# Editing a nanobody against a DUF3791 protein

A histidine sits in a loop of the target, just ahead of two consecutive methionines. The target is a DUF3791 domain-containing protein from Methanomethylophilus alvi, possibly one domain of it, and the binder is a nanobody.

Target sequence: MTELNPKKVSEYVIAAFSEAHGMSVSDAREFIDRYGGTEYIERCYKSFAHMMAPDMVNTLRRHIEWAGGTCPPIVRTDI

Starting nanobody: QVQLQESGGGLVQPGGSLRLSCAASGTPIVFITMGWYRQAPGKERELVASIDSDDNIEYAESVEGRFTISRDNVKNTLYLQMNSLKPEDTAMYYCRDEDSESWGQGTQVTVSS

This is the structural model for those sequences.
């Protein structure tokens, strides 16, 4: 029996963001949290759970930029 | 739409080992229940092992202690490590997305001397 958990989704997306940008997970979490990104992922977790990792990362990048942040360049594109 | 592709099957002697892979695309498998099934000629498909999104694992009694299901969330790939293989393990092995009920095309495992 499979149950989606918003925190499990946000942890997965944060890890994918960390990988895509060549940052530590802790640095990625701090950056994302600065712009309300974890809360955003968890509010929309069902939609995120249907994306593959590159789409998750790009969706989160758009949120961060909307919230006033500047994302570093993507350095890793493999899934 | 989930797409599943099995690989890693082959011919092996009794007591040998194989590692099956199931590359998934279209959805992250970390959030769904995945399973390995097998089907010998003339028999029905039977569940071998399953893993859910909370890492709860089930094994068929016939393989428990010899087979290990796992996944790599980065590669979006499900695995079946098969040790101490027996002739009765000979079958076509399929991975399945239990949530969408999608099947891969299968990989043949043959255990014979």
């Amino acid at each position: 029996m499979t149950e989606l958990n918003p925190k499990k989704v946000s942890e997965y997306v944060i890890a994918a963001f960390s990988e895509a940008h060549g940052m530590s997970v802790s640095d990625a979490r701090e950056f994302i949290d600065r712009y309300g990104g974890t809360e955003y992922i968890e509010r929309c977790y069902k939609s995120f759970a249907h994306m593959m990792a590159p789409d998750m990362v790009n969706t989160l990048r758009r949120h961060i930029e909307w919230a006033g942040g500047t994302c570093p360049p993507i350095v890793r594109t493999d899934i | 739409q989930v797409q599943l592709q099995e690989s890693g099957g082959g011919l092996v002697q009794p007591g040998g080992s194989l590692r099956l892979s199931c590359a998934a695309s279209g959805t992250p498998i970390v959030f769904i229940t995945m399973g390995w099934y097998r089907q010998a000629p003339g028999k029905e498909r039977e569940l071998v092992a399953s893993i859910d999104s909370d890492d709860n694992i089930e094994y068929a009694e016939s393989v428990e202690g010899r087979f290990t299901i796992s996944r790599d969330n980065v590669k979006n790939t499900l695995y079946l490590q098969m040790n101490s293989l027996k002739p009765e393990d000979t079958a076509m092995y399929y991975c399945r997305d239990e949530d969408s009920e999608s099947w891969g095309q299968g990989t043949q495992v043959t255990v014979s001397s």

Every structure and outcome here is computed, with no affinity measurement behind it. Numbering runs sequentially along each chain rather than following an antibody scheme. Edited residues belong to the nanobody, and each variant is compared with its parent, the best design so far.

## Gly26 to Tyr, Thr27 to Tyr, Phe31 to Leu

These CDR1 positions have no known contacts, since the starting design cannot be placed reliably. The edits are predicted to render the binder far more potent, and the variant becomes the parent. Tyr26 forms a backbone-to-backbone hydrogen bond with target Met52, Tyr27 rests on target His50 and Met51, and Leu31 meets the target's helical Lys8, Val9 and Tyr12. Nonpolar packing plausibly anchors the loop, though no edit can be credited alone.

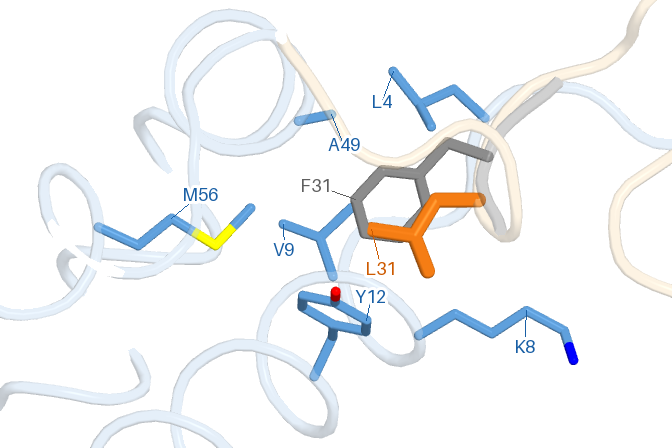
Phe31 to Leu near target Lys8, Val9 and Tyr12, with the old side chain gray, the new one orange and target residues blue. Throughout, dashed lines are the polar contacts of just the one model drawn; a bond that most other predictions lack is treated as absent in the text.

## Asp52 to Leu, Asp54 to Thr, Asp99 to Trp

In CDR2, Asp52 touches target Met1 and hydrogen-bonds to target Thr2, while Asp54 forms a salt bridge with target Lys8. Asp99, in CDR3, contacts target Leu4. Scored against the parent, this variant's predicted binding is far worse. No dependable complex emerges, perhaps because polar anchors vanish as a bulky ring arrives.

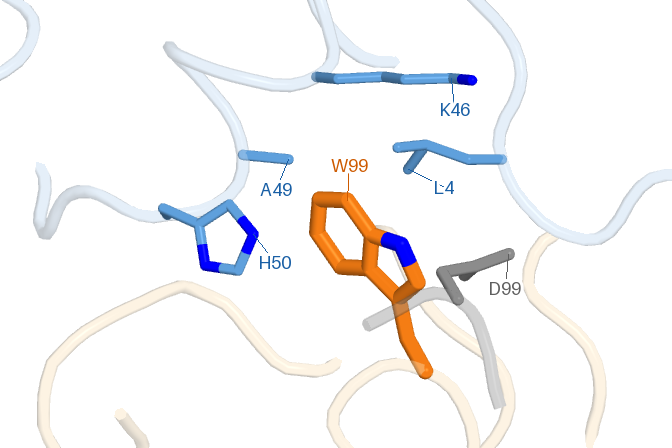
Asp99 to Trp near target Leu4 and His50.

## Val30 to Leu, Leu31 to Asn, Ser53 to Thr

Val30 and Leu31 lie against the target's Tyr12 helix, and Ser53 grazes target Thr2 and Lys8. With these edits, the modelled association seems to deteriorate sharply. The binder's placement becomes uncertain. Polar asparagine may suit Leu31's largely nonpolar patch poorly.

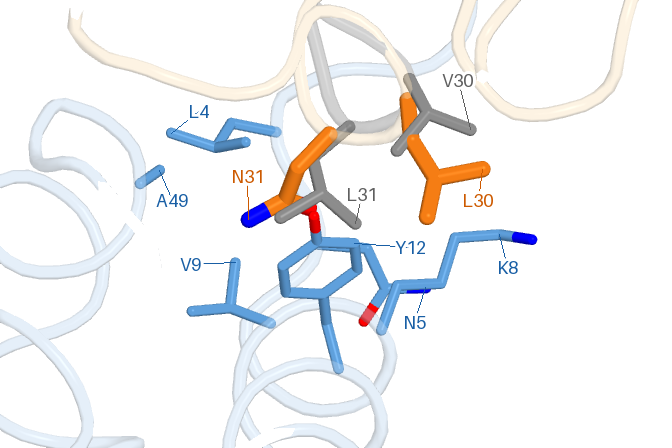
Leu31 to Asn and Val30 to Leu, laid onto the parent's pose, near target Lys8, Val9 and Tyr12.

## Val30 to Ile, Asp54 to Ser, Asp99 to Phe

The original residues contact target Tyr12, Lys8 and Leu4, respectively. These edits probably leave the binder holding on far less tightly, according to the prediction. No reliable arrangement remains. Loss of the salt bridge and crowding at position 99 are both candidate causes.

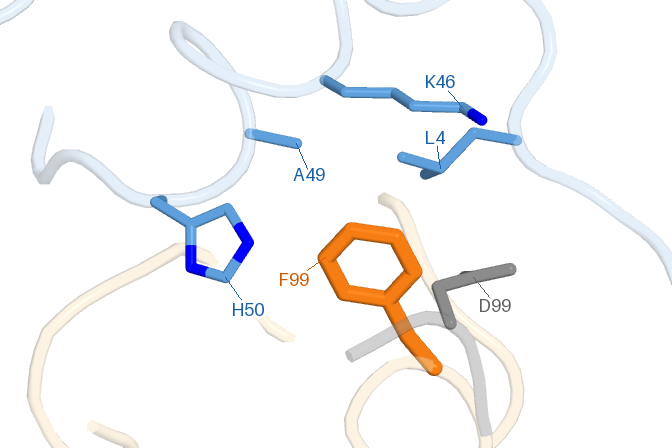
Asp99 to Phe near target Leu4 and His50.

## Asp97 to Glu

Asp97, in CDR3, hydrogen-bonds to target His50. The edit is expected to render the binder less potent. Glu97 only brushes the histidine, and contacts from Tyr27 to target Met51, Thr33 to target Thr2 and Ser100 to target His50 disappear. The charge is unchanged, so side-chain length appears to matter.

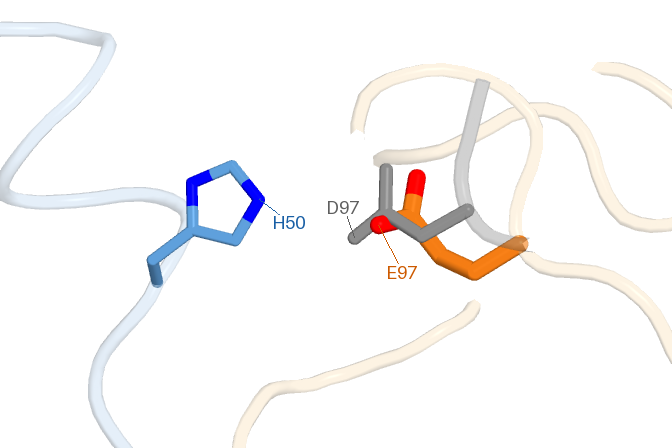
Asp97 to Glu beside target His50.

## Thr33 to Ile, Ser100 to Ala

Thr33 hydrogen-bonds to the backbone of target Thr2, and Ser100 leans on target His50. Against the parent, computed binding is judged worse. Ile33 trades the hydrogen bond for contact with target Leu4, Ala100 still reaches the histidine, and Asp52 loses target Met1. Either edit could be responsible.

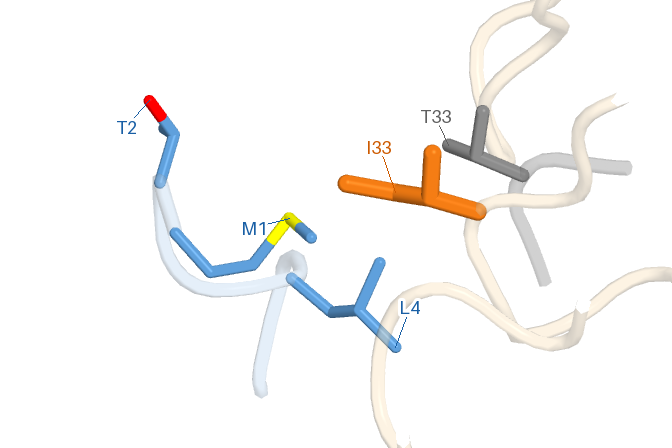
Thr33 to Ile near target Met1, Thr2 and Leu4.

## Val30 to Thr, Asp54 to Ser

Val30 sits against target Tyr12, and Asp54 pairs with target Lys8. With both replaced, the predicted association seems to weaken greatly. The complex is no longer well defined. Threonine makes a nonpolar contact more polar and serine removes a charge, so both could weaken the hold on this helix.

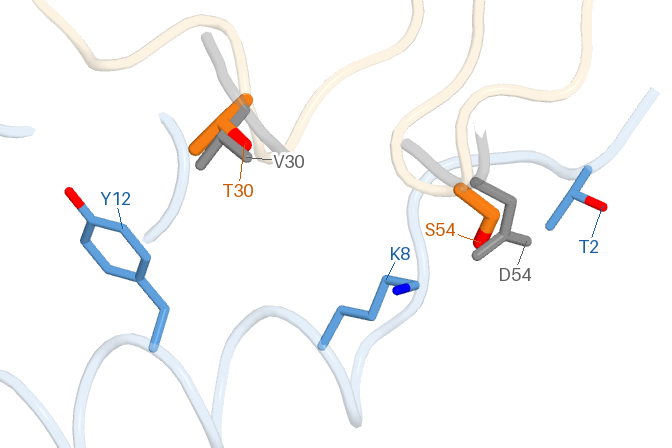
Asp54 to Ser and Val30 to Thr near target Lys8 and Tyr12.

## Tyr27 to Met, Leu31 to Ile, Ile51 to Ser

Tyr27 covers target His50 and Met51, Leu31 meets the helix, and Ile51 skims target Met1. In the model, these edits probably leave binding far looser. No trustworthy placement results. The CDR1 replacements are hydrophobic, so shape may matter, although serine at 51 could instead unsettle the nanobody's fold.

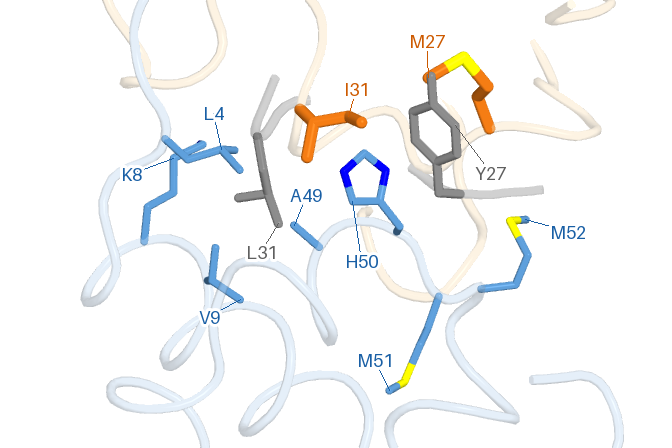
Leu31 to Ile and Tyr27 to Met near target Lys8, Val9, His50 and Met51.

## Asp52 to Ile

Asp52 touches target Met1 and hydrogen-bonds to both the side chain and backbone of target Thr2. The edit renders the binder less potent in the prediction. Ile52 contacts target Glu3, Thr33's hydrogen bond shifts from target Thr2 to Glu3, and Asp54's salt bridge breaks. Asp52 apparently helps position the target's N-terminus.

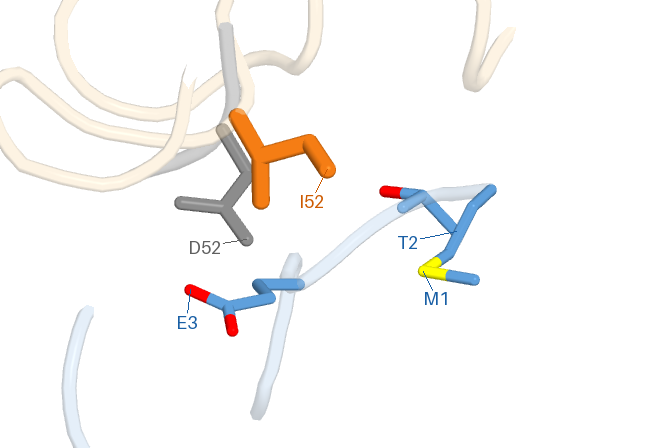
Asp52 to Ile near target Met1, Thr2 and Glu3.

## Thr33 to Leu

Thr33 holds the backbone of target Thr2 by a hydrogen bond. This variant's predicted binding is judged better, and it becomes the parent. Leu33 settles against target Met1, a nonpolar contact that likely outweighs the lost bond. Isoleucine met target Leu4 instead, suggesting that branching matters, though that variant carried a second edit.

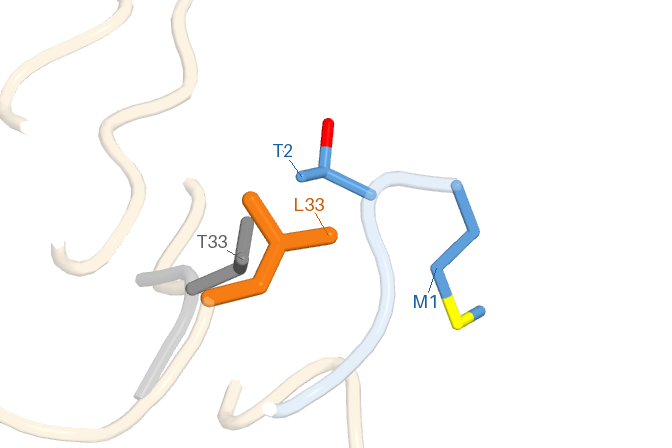
Thr33 to Leu near target Met1 and Thr2.

## Ser53 to Gln, Asp97 to Pro

Ser53 now lies against target Lys8, and Asp97 bonds to target His50. With these edits, the computed association seems to deteriorate severely. The binder finds no convincing position. Proline cannot supply the hydrogen bond and restricts the backbone, while glutamine may crowd the lysine.

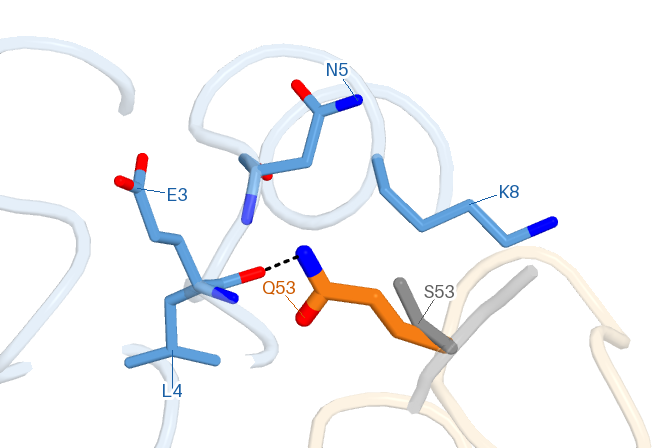
Ser53 to Gln near target Asn5 and Lys8.

## Pro28 to Thr, Ser53 to Ala, Asp97 to Ser

Pro28 nestles against target Tyr12 and Met56, Ser53 against target Lys8, and Asp97 bonds to target His50. The prediction is that these edits leave the binder attached far less tightly. Its placement is again unresolved. Losing proline may loosen CDR1, and serine may be too short for the histidine.

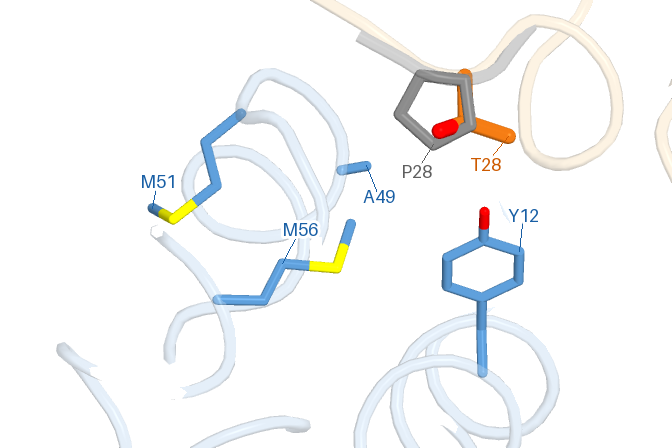
Pro28 to Thr, laid onto the parent's pose, near target Tyr12 and Met56.

## Ile57 to Val, Asp99 to Ala

Ile57, in CDR2, has no steady target contact, and Asp99 touches target Leu4. The edits are predicted to render the binder far more potent, and both are carried forward. Val57 grazes target Met1, while Ala99 contacts target Glu3 and Leu4. Leu33 gains packing and a backbone-to-backbone hydrogen bond with target Glu3, and Ile32 reaches target His50, although Asp52 loses its packing on target Thr2. Removing a negative charge near the glutamate may allow a closer fit, but neither edit is tested alone.

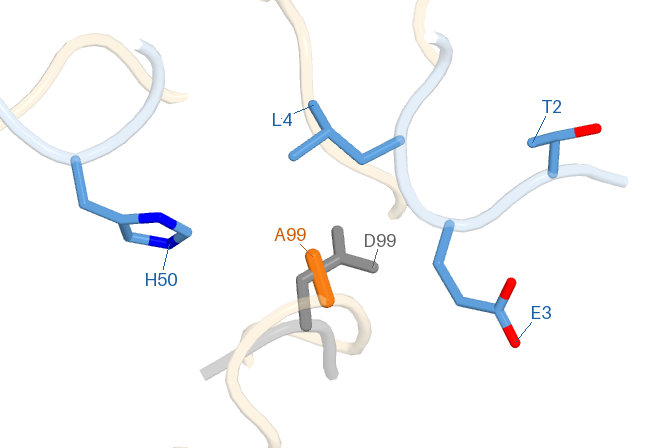
Asp99 to Ala near target Glu3 and Leu4.

## Val57 to Leu, Glu98 to Arg, Ser100 to His

Val57 and Glu98 lightly touch target Met1 and Glu3, respectively, and Ser100 contacts target His50. Compared with the parent, modelled binding is judged worse. Leu57 loses steady contact, and Arg98 forms no salt bridge. His100 touches target Ala49 and His50 and hydrogen-bonds to the alanine's backbone, but Ile32 and Asp97 lose target His50, and Tyr27 loses target Met51. The larger residue may displace more useful contacts.

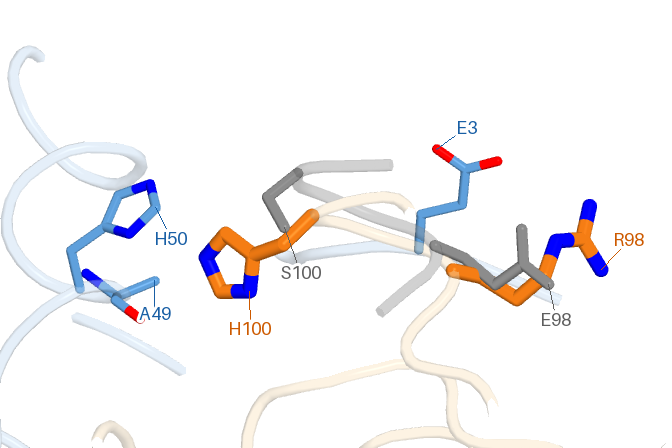
Ser100 to His and Glu98 to Arg near target Glu3, Ala49 and His50.

## Asn56 to Ile, Glu98 to Lys, Ala99 to Trp

Asn56 brushes target Met1, Glu98 brushes target Glu3, and Ala99 fits against target Glu3 and Leu4. With these edits, the predicted association seems to fall away steeply. No credible complex forms. Every variant with an aromatic ring at 99 shares this result, suggesting limited room, though all carry other edits.

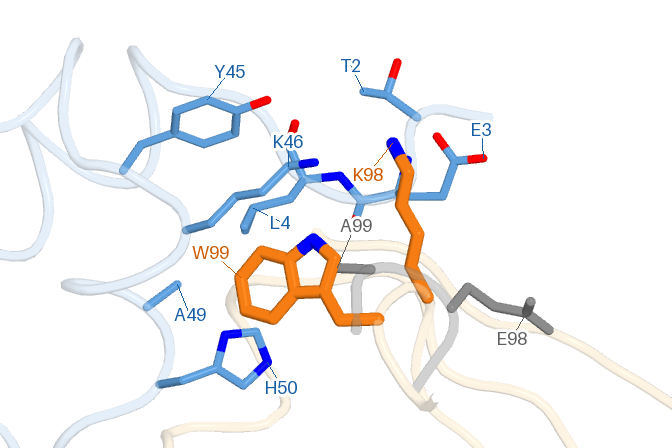
Ala99 to Trp and Glu98 to Lys, laid onto the parent's pose, near target Glu3, Leu4 and His50.

## Ile32 to Gln

Ile32, in CDR1, rests on target His50. The edit probably leaves the binder gripping far less tightly, by computation. Gln32 hydrogen-bonds to that histidine and the backbone of target Ala49, Leu31 gains contact with the alanine, and Ala99 loses target Glu3. The new bonds may not repay the cost of stripping water from an amide and losing nonpolar packing.

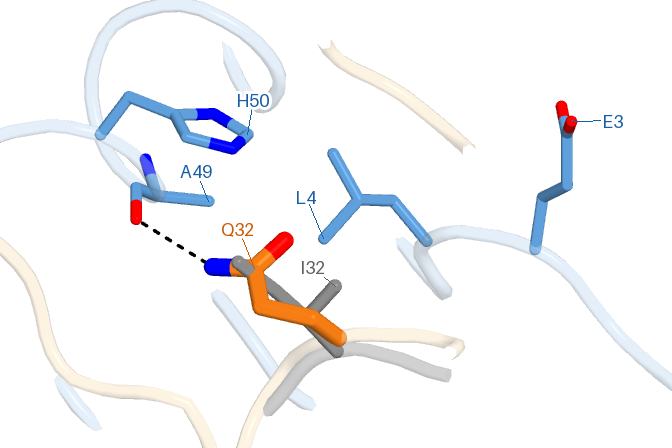
Ile32 to Gln near target Ala49 and His50.

## Tyr27 to Thr, Val57 to Thr

Tyr27 spans target His50 and Met51, and Val57 skims target Met1. These edits are expected to render the binder far less potent. Thr57 keeps its light contact. Thr27 touches target His50 and bonds to the backbone of target Ala49 but misses Met51. Tyr26 gains contacts with target His50 and Met51, while Ile32 loses the histidine. The loop appears to rearrange without making up for the missing ring.

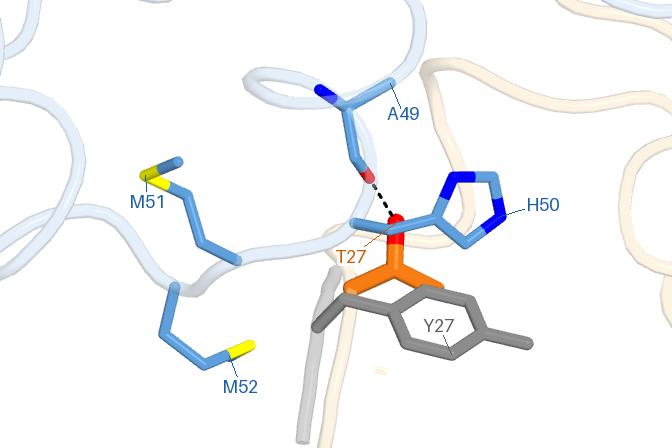
Tyr27 to Thr near target Ala49, His50 and Met51.

## What this target wants from a binder

The best design differs from the start by Tyr26, Tyr27, Leu31, Leu33, Val57 and Ala99. Its predicted binding is far better, and its interface is modelled with confidence.

Final nanobody: QVQLQESGGGLVQPGGSLRLSCAASYYPIVLILMGWYRQAPGKERELVASIDSDDNVEYAESVEGRFTISRDNVKNTLYLQMNSLKPEDTAMYYCRDEASESWGQGTQVTVSS

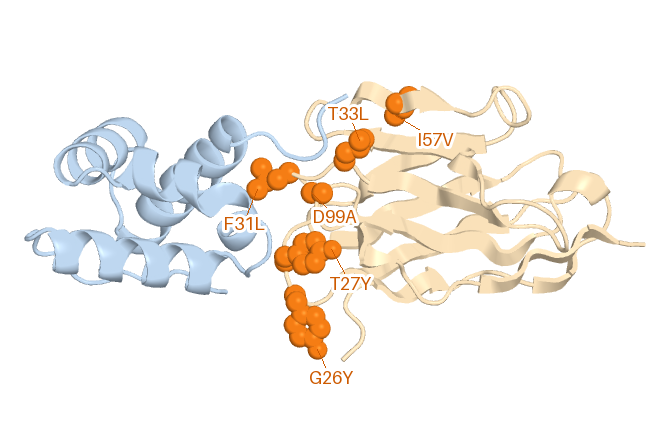
The final complex, with the target pale blue, the binder pale orange and side chains that differ from the start as orange spheres.

The predictions favor a largely nonpolar CDR1. Aromatic Tyr27 and aliphatic Ile32 cover target His50, Pro28 meets target Tyr12, Met52 and Met56, and Val30 and Leu31 line the Tyr12 helix. Leu33 lies along the target's first three residues, with Asp52 and Glu58 also touching target Met1.

They also favor keeping the aspartates at 52, at 54 for the salt bridge to target Lys8, and at 97 for the hydrogen bond to target His50. Small residues appear to suit 99 and 100, with neutral alanine beside target Glu3 and Leu4.

The predictions argue against bulky rings at 99, a longer acid at 97 and polar replacements for CDR1's packing residues, even when these add hydrogen bonds. The evidence is firmest at 32, 33, 52 and 97, where single edits isolate the effect.